The most distinctive feature of this site is a tryptophan, a broad aromatic side chain on a target helix, with several binder residues gathered around it. The target is the S-adenosylmethionine decarboxylase proenzyme from Actinomyces, possibly only one domain of it, and the binder is a minibinder, a small helical protein. Every structure and every binding effect below was computed, not measured, and would need experiments to confirm it.

Target sequence: MSAVSLCSVSYKISGAEPHALNDLPTVESILLDAAWEAGLTAVSTAHHRFEPQGLSAVIILSESHIAAHTWPESGDGYVTLTSCRTLTPAQIEAVGEMVRRRLRARHVISSGTTL
Starting binder sequence: SNSRTEATLEKLKALIEAYEASGGNRVVTLQVMQQGPKLLREAEESPFADEPELKEIRAEGERVLKEAEERAKRDAQ

Folding the sequences together gives this model.
Amino acid sequence: MSAVSLCSVSYKISGAEPHALNDLPTVESILLDAAWEAGLTAVSTAHHRFEPQGLSAVIILSESHIAAHTWPESGDGYVTLTSCRTLTPAQIEAVGEMVRRRLRARHVISSGTTL
Amino acid sequence: SNSRTEATLEKLKALIEAYEASGGNRVVTLQVMQQGPKLLREAEESPFADEPELKEIRAEGERVLKEAEERAKRDAQ
Repeated sequence: MSAVSLCSVSYKISGAEPHALNDLPTVESILLDAAWEAGLTAVSTAHHRFEPQGLSAVIILSESHIAAHTWPESGDGYVTLTSCRTLTPAQIEAVGEMVRRRLRARHVISSGTTL
Repeated sequence: SNSRTEATLEKLKALIEAYEASGGNRVVTLQVMQQGPKLLREAEESPFADEPELKEIRAEGERVLKEAEERAKRDAQ
């Protein structure tokens, strides 16, 4: 009956290091590792640097995408991952902990939807 | 175990394919550099490291990683 699972996971980041949130290489590395956890390879990327600070970055993946949006001034950010593969709760948690550690965030919480 | 080696092989193949399909674009080059070294170590440490298919994929992965590292250096200049 069911053909394809769609998994969409959002991470809300609080209390992160402002410098890390504003460092495109750091943010891109985090996005690539998160996608890799879902078994997805990169295809292309786009980003925008805001003045005076803050980033939006998107990586197109082989069948999906992952994006980040950051507000260094408040230590906040979001990461959204859409996957054609179902992520387990353990994978979702592992990505969140990796994000928290890399950004030295106080909190990272997640919410996912599987369709 | 056998399943760990199979997973490593699949991941190496996926990275190699992504790199070659992209022509070594910046983001795929970064993914190769970020993931490739660990996968190559896992392949080298496999109890099946001497199997012909694993040796071939390791060689391909090593070449791709070296090319990605050289490309990243040129792009930084």

That tryptophan is the target's W36. In the starting model, binder residues K11 and L15 on helix 1, and Q35 and L39 on helix 2, all packed against it, and Q35 also hydrogen-bonded to it and to the target's D33. Nearby, binder A18 rested on the target's T41. Binder N25, in the loop between the helices, hydrogen-bonded to the backbone of the target's V43.

The rest of helix 2 covered a more varied surface. Binder R26 formed a salt bridge with the target's E28. Binder V27 sat among the target's L32, A42, S44, T45 and I59, a largely nonpolar patch, and V28 lay against A42 and V43. Binder Q31 touched L32 and T41 and hydrogen-bonded to the backbone of L40 and A42. Binder Q34 packed on S29 and L32 and hydrogen-bonded to S29 and D33. This design was the first incumbent; each variant below was compared with the incumbent of its moment.

When K11L/R26Y was introduced, the complex with the target was predicted to be far weaker. K11 had packed on the target's W36, and R26 had paired its positive charge with the negative E28. The model gave no reliable placement for either new side chain, so the new contacts are unknown. Tyrosine carries no charge to offer E28, which may have contributed, but the two changes came together and the blame cannot be divided. The starting design remained the incumbent.

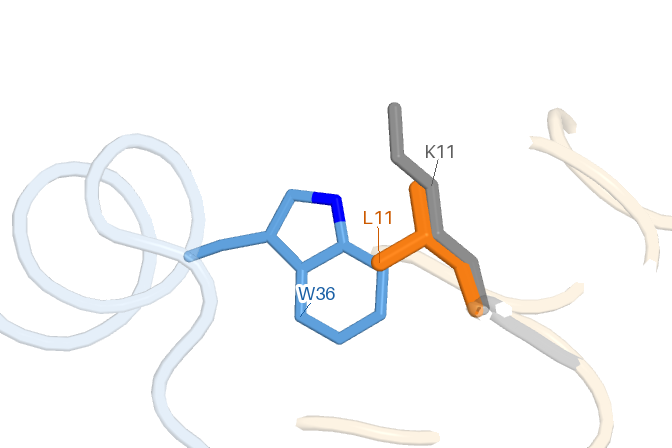
Close-up of K11L, laid onto the earlier design's pose, with the old side chain in gray, the new one in orange and the target's W36 in blue. Each close-up shows one of several predicted models, with close polar atoms joined by dashes; a bond that most other predictions lack is treated as absent in the text.

If we introduced K11M/Q34H, what we would see was much looser predicted binding. K11 was again the residue against the target's W36, while Q34 had packed on S29 and L32 and hydrogen-bonded to S29 and D33. Neither replacement was placed with confidence. Histidine is a different shape from glutamine and may not have kept that set of contacts, though the variant could not show which change mattered more. The incumbent stood.

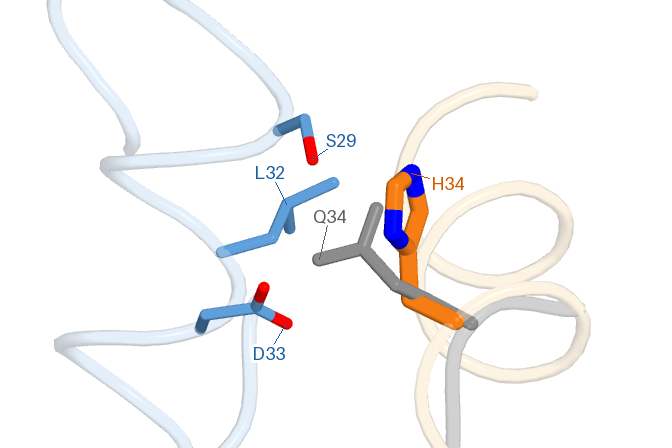
Close-up of Q34H, with the target's S29, L32 and D33.

It was the V28L variant whose binding to the target was assessed next, and that binding was predicted to be much weaker than the incumbent's. V28, on helix 2, had packed on the target's A42 and V43. Leucine is just as nonpolar but larger, so a plausible reading is that the space here was too tight for it. The side chain's position was not modelled reliably, so this remains an inference. The incumbent was kept.

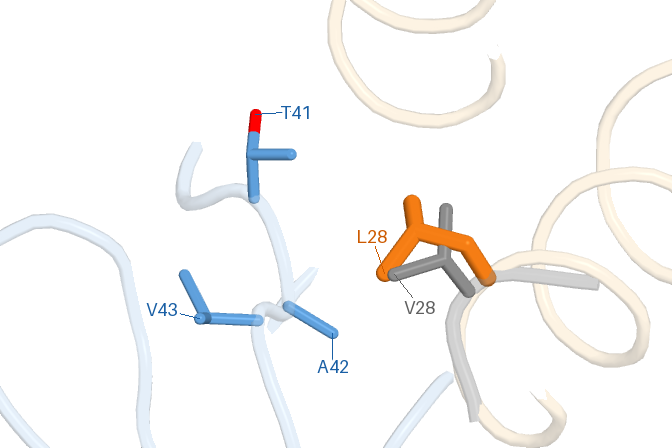
Close-up of V28L, with the target's T41, A42 and V43.

Variant K11R/Q34R behaved as an improved binder in the prediction, and it became the new incumbent. At position 11, arginine kept the packing on the target's W36 and added a hydrogen bond to that residue's backbone. At position 34, glutamine's hydrogen bonds and its packing on L32 gave way to a salt bridge with the target's D33, while the packing on S29 stayed. There was a possible cost: R34 also sat near the target's R102, which has the same charge. Binder Q31 gained packing on W36. Opposite charges at R34 and D33 probably helped, but the two changes arrived together, so neither can claim the gain.

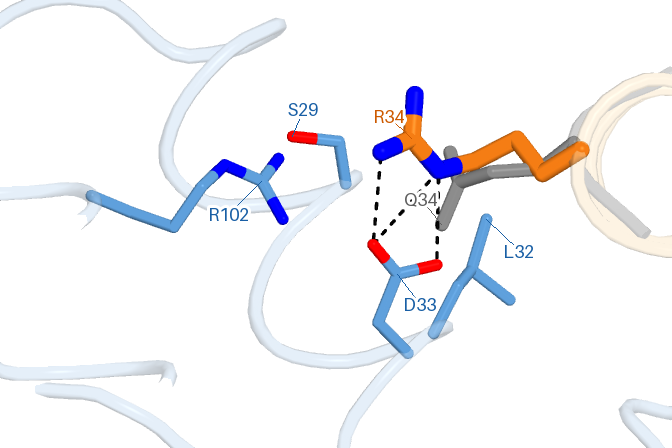
Close-up of Q34R, with the target's S29, L32, D33 and R102.

After R11V, the binder likely bound far more loosely, according to the prediction. The incumbent's R11 had packed on the target's W36 and hydrogen-bonded to its backbone. Valine is short, uncharged and nonpolar, so it could not be expected to replace that hydrogen bond, and it has less reach across the tryptophan. No dependable pose was found for it, so what it actually touched is unknown. R11 stayed in the incumbent.

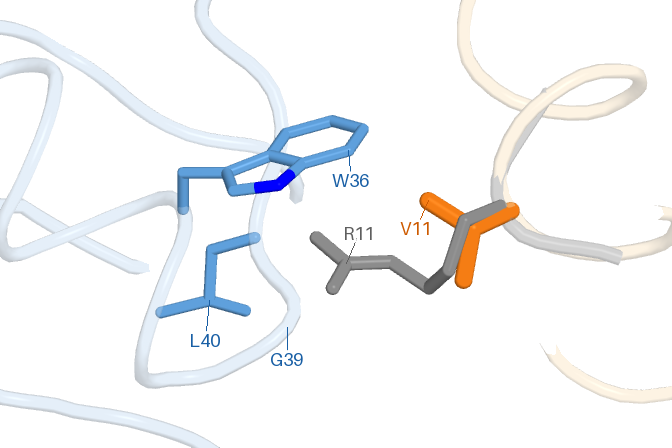
Close-up of R11V, laid onto the earlier design's pose, with the target's W36, G39 and L40.

When R11M was introduced, the complex with the target was predicted to be far weaker. This time the side chain was placed: methionine still packed on the target's W36 and also reached G39, but the hydrogen bond to the W36 backbone was gone. Contact with the tryptophan was therefore not enough by itself. A likely reason is that methionine, though long, has no positive charge or strongly polar end. The incumbent was unchanged.

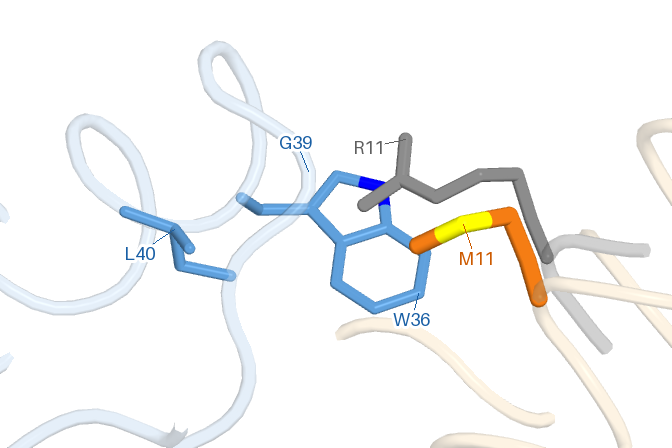
Close-up of R11M, with the target's W36, G39 and L40.

If we introduced V27I, what we would see was tighter predicted binding, and this variant became the incumbent. Residue 27 lies on helix 2, facing the target's L32, A42, S44, T45 and I59. Isoleucine touched the same residues as valine had, so the contacts alone do not explain the gain. Isoleucine is slightly larger and equally nonpolar, and it may simply have filled the patch better. As a single change, it can be credited with the predicted improvement.

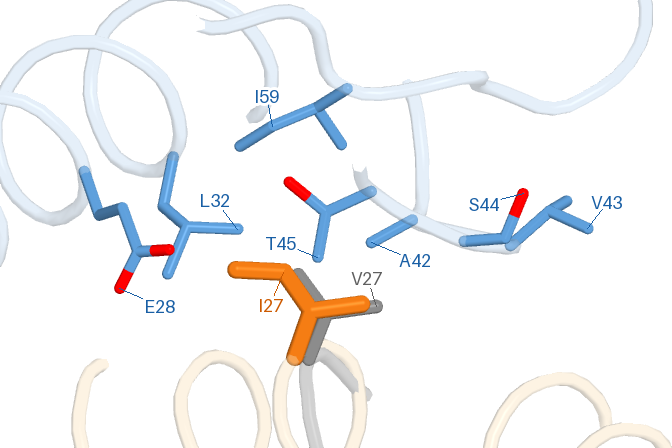
Close-up of V27I, with the target's E28, L32, A42, V43, S44, T45 and I59.

It was the L15F variant whose binding to the target was assessed next, and that binding was predicted to be much weaker than the incumbent's. L15, on helix 1, had packed on the target's W36. An aromatic ring opposite a tryptophan sounds attractive, yet phenylalanine made only slight contact with it. Elsewhere, binder A18 lost its packing on T41 and Q31 lost its packing on W36. The larger, rigid ring probably fitted poorly and disturbed its neighbors. L15 was retained.

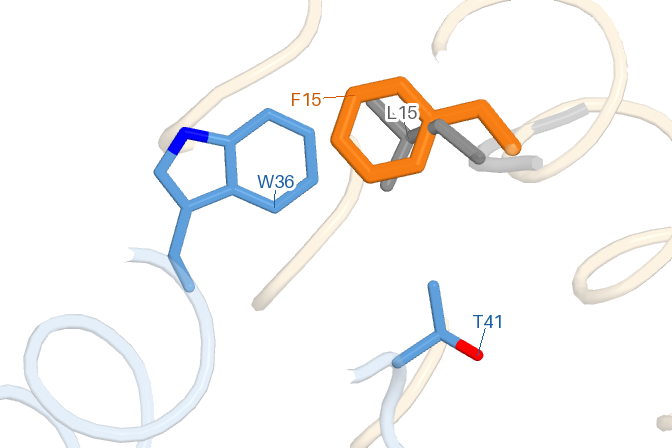
Close-up of L15F, with the target's W36 and T41.

Variant I27M/Q35M behaved as a badly compromised binder in the prediction. I27 had filled the nonpolar patch around the target's L32, A42 and I59, while Q35 had packed on W36 and hydrogen-bonded to W36 and D33. Neither methionine was positioned with confidence. At position 35, a polar side chain had been exchanged for a nonpolar one, which may have cost those hydrogen bonds. Because the changes were made together, their separate effects are unknown, and the incumbent held.

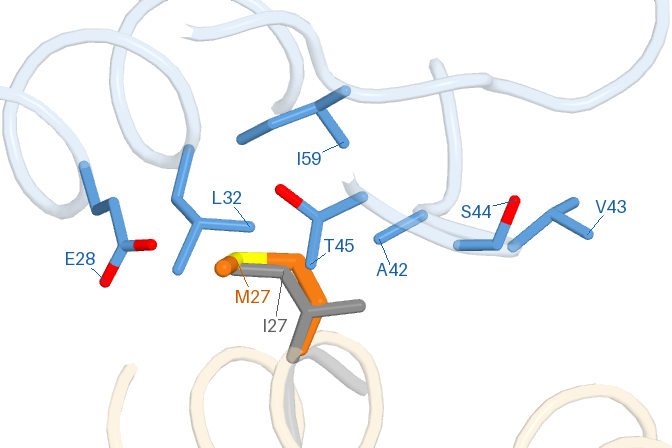
Close-up of I27M, with the target's E28, L32, A42, V43, S44, T45 and I59.

After I27Y, the binder likely bound far more loosely, in the model's estimate. The change was made alone, in the same patch formed by the target's L32, A42, S44, T45 and I59. Tyrosine is much bulkier than isoleucine and carries a polar hydroxyl, so it was probably too large for the space that isoleucine occupied. The model could not settle on a pose, so no specific clash can be named. I27 remained in the incumbent.

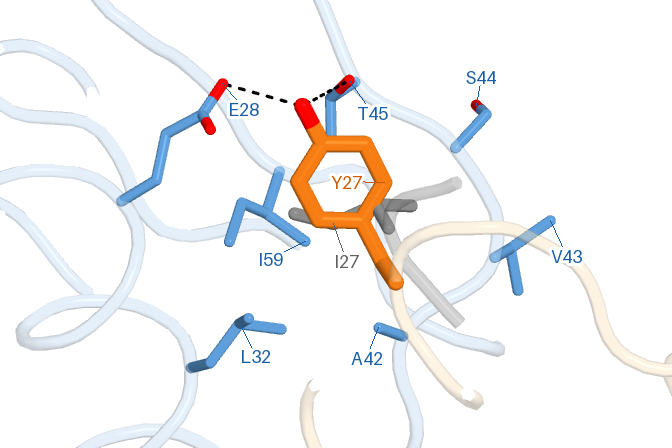
Close-up of I27Y, with the target's E28, L32, A42, V43, S44, T45 and I59.

When R11K/V28I was introduced, the complex with the target was predicted to be weaker, though not by the wide margin seen in many other variants. Lysine kept the packing on the target's W36 but lost the hydrogen bond to its backbone. Isoleucine at position 28 touched A42 only lightly and no longer packed on V43, and binder Q31 lost its packing on W36. The extra bulk at position 28 may have upset the fit, but the pair cannot be separated. The incumbent was kept.

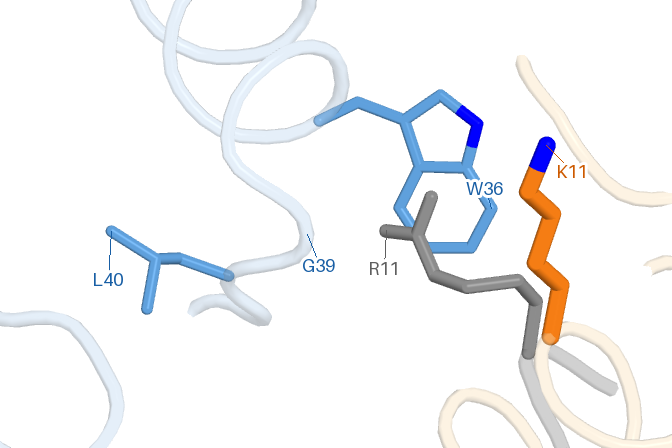
Close-up of R11K, with the target's W36, G39 and L40.

If we introduced Q35L, what we would see was much looser predicted binding. Leucine still packed on the target's W36, but glutamine's hydrogen bonds to W36 and D33 disappeared. Neighboring contacts shifted too: binder A18 lost T41, while I27 and V28 both lost A42, and Q31 gained packing on A42. A bulky nonpolar side chain in place of a polar one probably disturbed this part of helix 2. Q35 stayed.

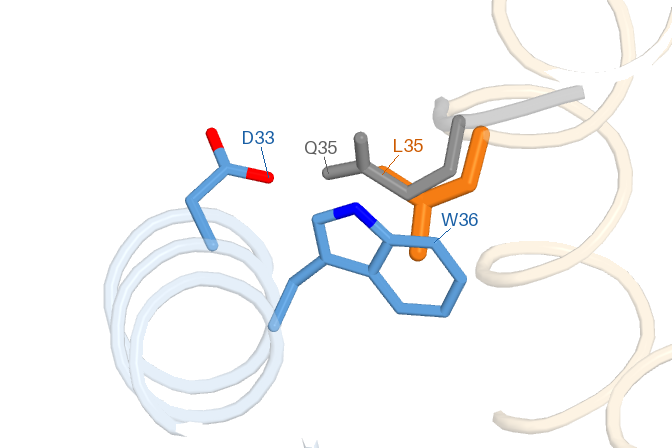
Close-up of Q35L, with the target's D33 and W36.

It was the R11L variant whose binding to the target was assessed next, and that binding was predicted to be much weaker than the incumbent's. R11 had combined packing on the target's W36 with a hydrogen bond to its backbone. Leucine could in principle offer packing, but it has neither charge nor a polar group, which is the likeliest reason for the loss. Its pose was uncertain, so its contacts cannot be described. The incumbent stood.

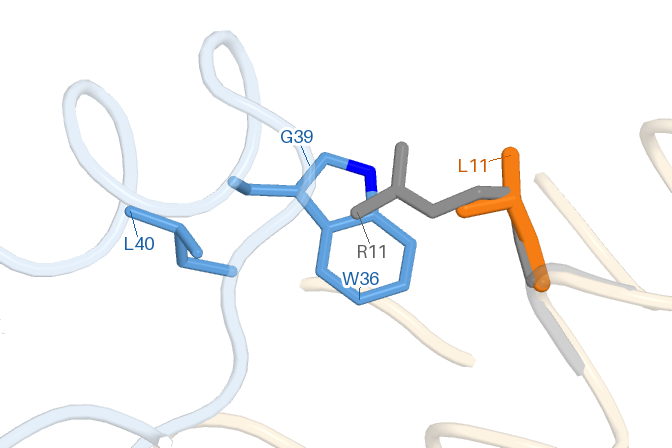
Close-up of R11L, laid onto the earlier design's pose, with the target's W36, G39 and L40.

Variant R11K/Q35A behaved as a binder equivalent to the incumbent in the prediction, so the incumbent was kept. Lysine again packed on the target's W36 without the backbone hydrogen bond. Alanine, much smaller than glutamine, kept some packing on W36 but gave up the hydrogen bonds to W36 and D33. Binder Q31 also lost its packing on W36. The contacts do not explain why so many losses cost so little. One possibility is that small alanine left the neighboring residues undisturbed, but one change may also have offset the other.

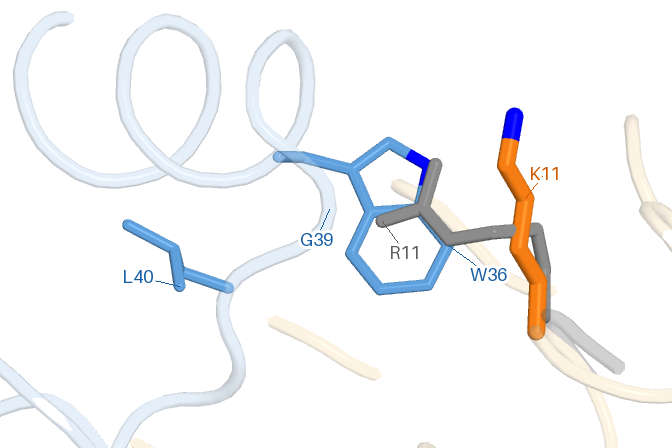
Close-up of R11K, with the target's W36, G39 and L40.

After L15V/Q31M, the binder likely bound far more loosely, as predicted. Valine still packed on the target's W36. At position 31, methionine kept packing on W36 and T41 and gained A42, but it lost contact with L32 and the hydrogen bonds to the backbone of L40 and A42. Binder A18 and I27 also lost contacts, with T41 and A42 respectively. Methionine's nonpolar side chain was a poor replacement for glutamine's hydrogen bonding, which may explain part of the result, but L15V was present too. The incumbent did not change.

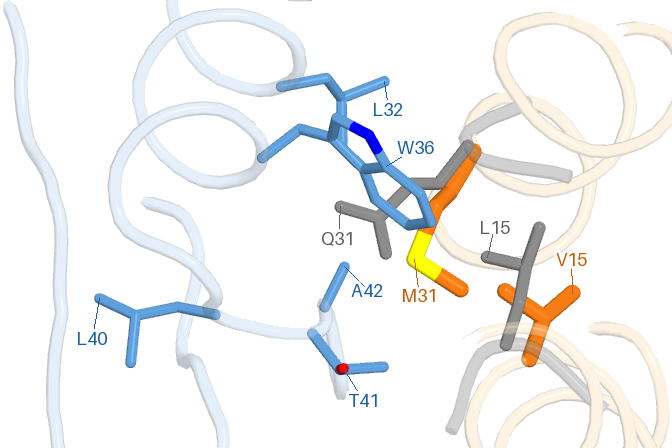
Close-up of Q31M and L15V, with the target's L32, W36, L40, T41 and A42.

When R11M/N25I was introduced, the complex with the target was predicted to be far weaker. Methionine packed on the target's W36 but made no hydrogen bond to its backbone, as when it was tried alone. In the loop, N25 had hydrogen-bonded to the backbone of V43; isoleucine, which is nonpolar, only grazed V43 and S44. R11M had already been predicted to be very costly by itself, so this variant cannot show how much N25I added. Both original residues stayed.

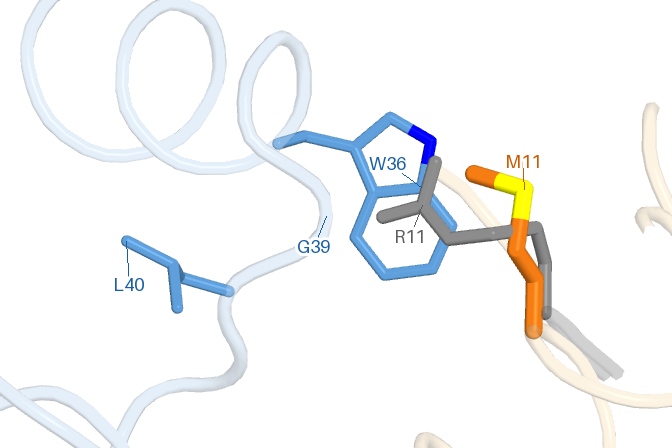
Close-up of R11M, with the target's W36, G39 and L40.

If we introduced V28L, now into the improved incumbent, what we would see was again much looser predicted binding. The leucine was placed this time, and it packed on the target's A42 and V43 just as valine had. The differences lay next door: binder Q31 lost its packing on W36 and its hydrogen bond to the backbone of L40. The larger side chain may have shifted the helix's fit enough to disturb Q31. V28 was retained.

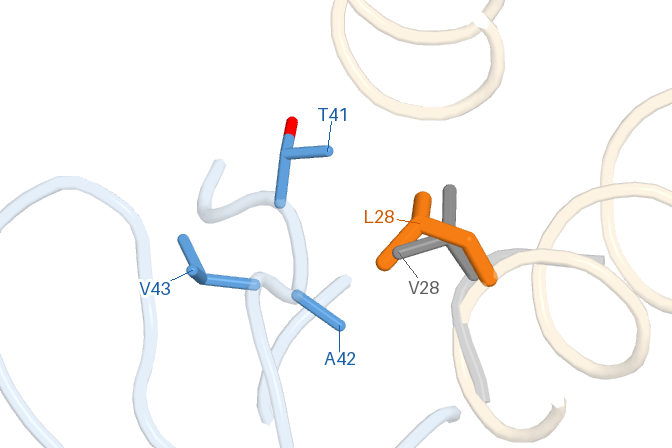
Close-up of V28L, with the target's T41, A42 and V43.

It was the I27E variant whose binding to the target was assessed next, and that binding was predicted to be much weaker than the incumbent's. I27 had been packed among the target's L32, A42, S44, T45 and I59. Glutamate brings a negative charge to a largely nonpolar patch, and burying a charge without a partner is usually costly. No trustworthy pose came out, so whether it found a partner is unknown. The incumbent was left unchanged.

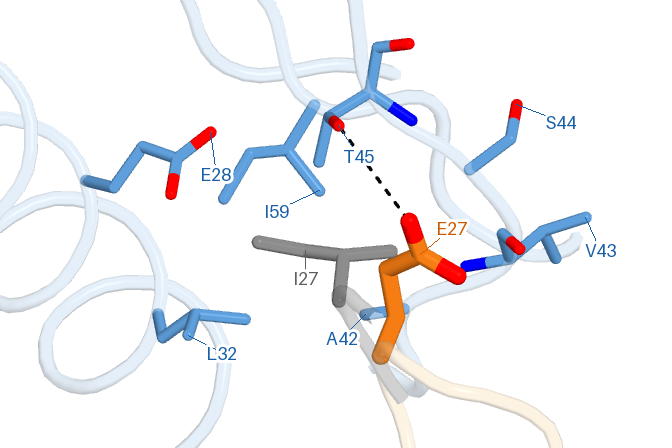
Close-up of I27E, with the target's E28, L32, A42, V43, S44, T45 and I59.

The best design overall was therefore the starting binder carrying K11R, Q34R and V27I, and its binding was predicted to be far stronger than that of the start. The interface itself was modelled with confidence.

Final binder sequence: SNSRTEATLERLKALIEAYEASGGNRIVTLQVMRQGPKLLREAEESPFADEPELKEIRAEGERVLKEAEERAKRDAQ

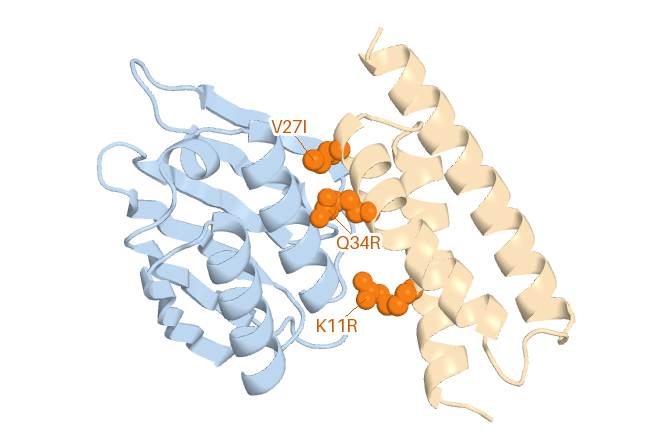
The whole final complex, with the target in pale blue, the binder in pale orange and the side chains that differ from the start shown as orange spheres.

What, then, did the predictions favor against this target? Around the target's W36, they favored a long, positively charged side chain at binder position 11. Arginine was in the best design, and lysine was tolerated in one pairing, whereas leucine, methionine and valine were all predicted to be very costly. Packing on the tryptophan did not rescue methionine. Leucine at position 15 is the safe choice: phenylalanine was predicted to do much worse, and valine was tried only alongside another change.

On helix 2, position 27 needs a nonpolar, branched side chain of moderate size, with isoleucine predicted to be better than valine. Tyrosine and glutamate there should be avoided; methionine is doubtful, having been tested only in a pair. Position 28 favored compact valine. Leucine was predicted to be much worse both times, and isoleucine appeared only in a weaker pair.

Glutamine suits position 31, where it reaches the backbone of the target's L40 and A42, although its replacement was never tested alone. At position 35, glutamine is a sound choice and leucine a poor one; alanine was tolerated alongside R11K, so the glutamine may not be essential. Arginine at position 34 can pair with the target's D33, but its benefit was never separated from that of K11R, and the nearby R102 is a reason for care.

Finally, keeping N25 for the backbone of V43 and R26 for E28 is sensible, though both were changed only in company with costly substitutions at position 11. The broader lesson is to match size and polarity to each spot, because a side chain that still touches the target can nevertheless be predicted to weaken the complex.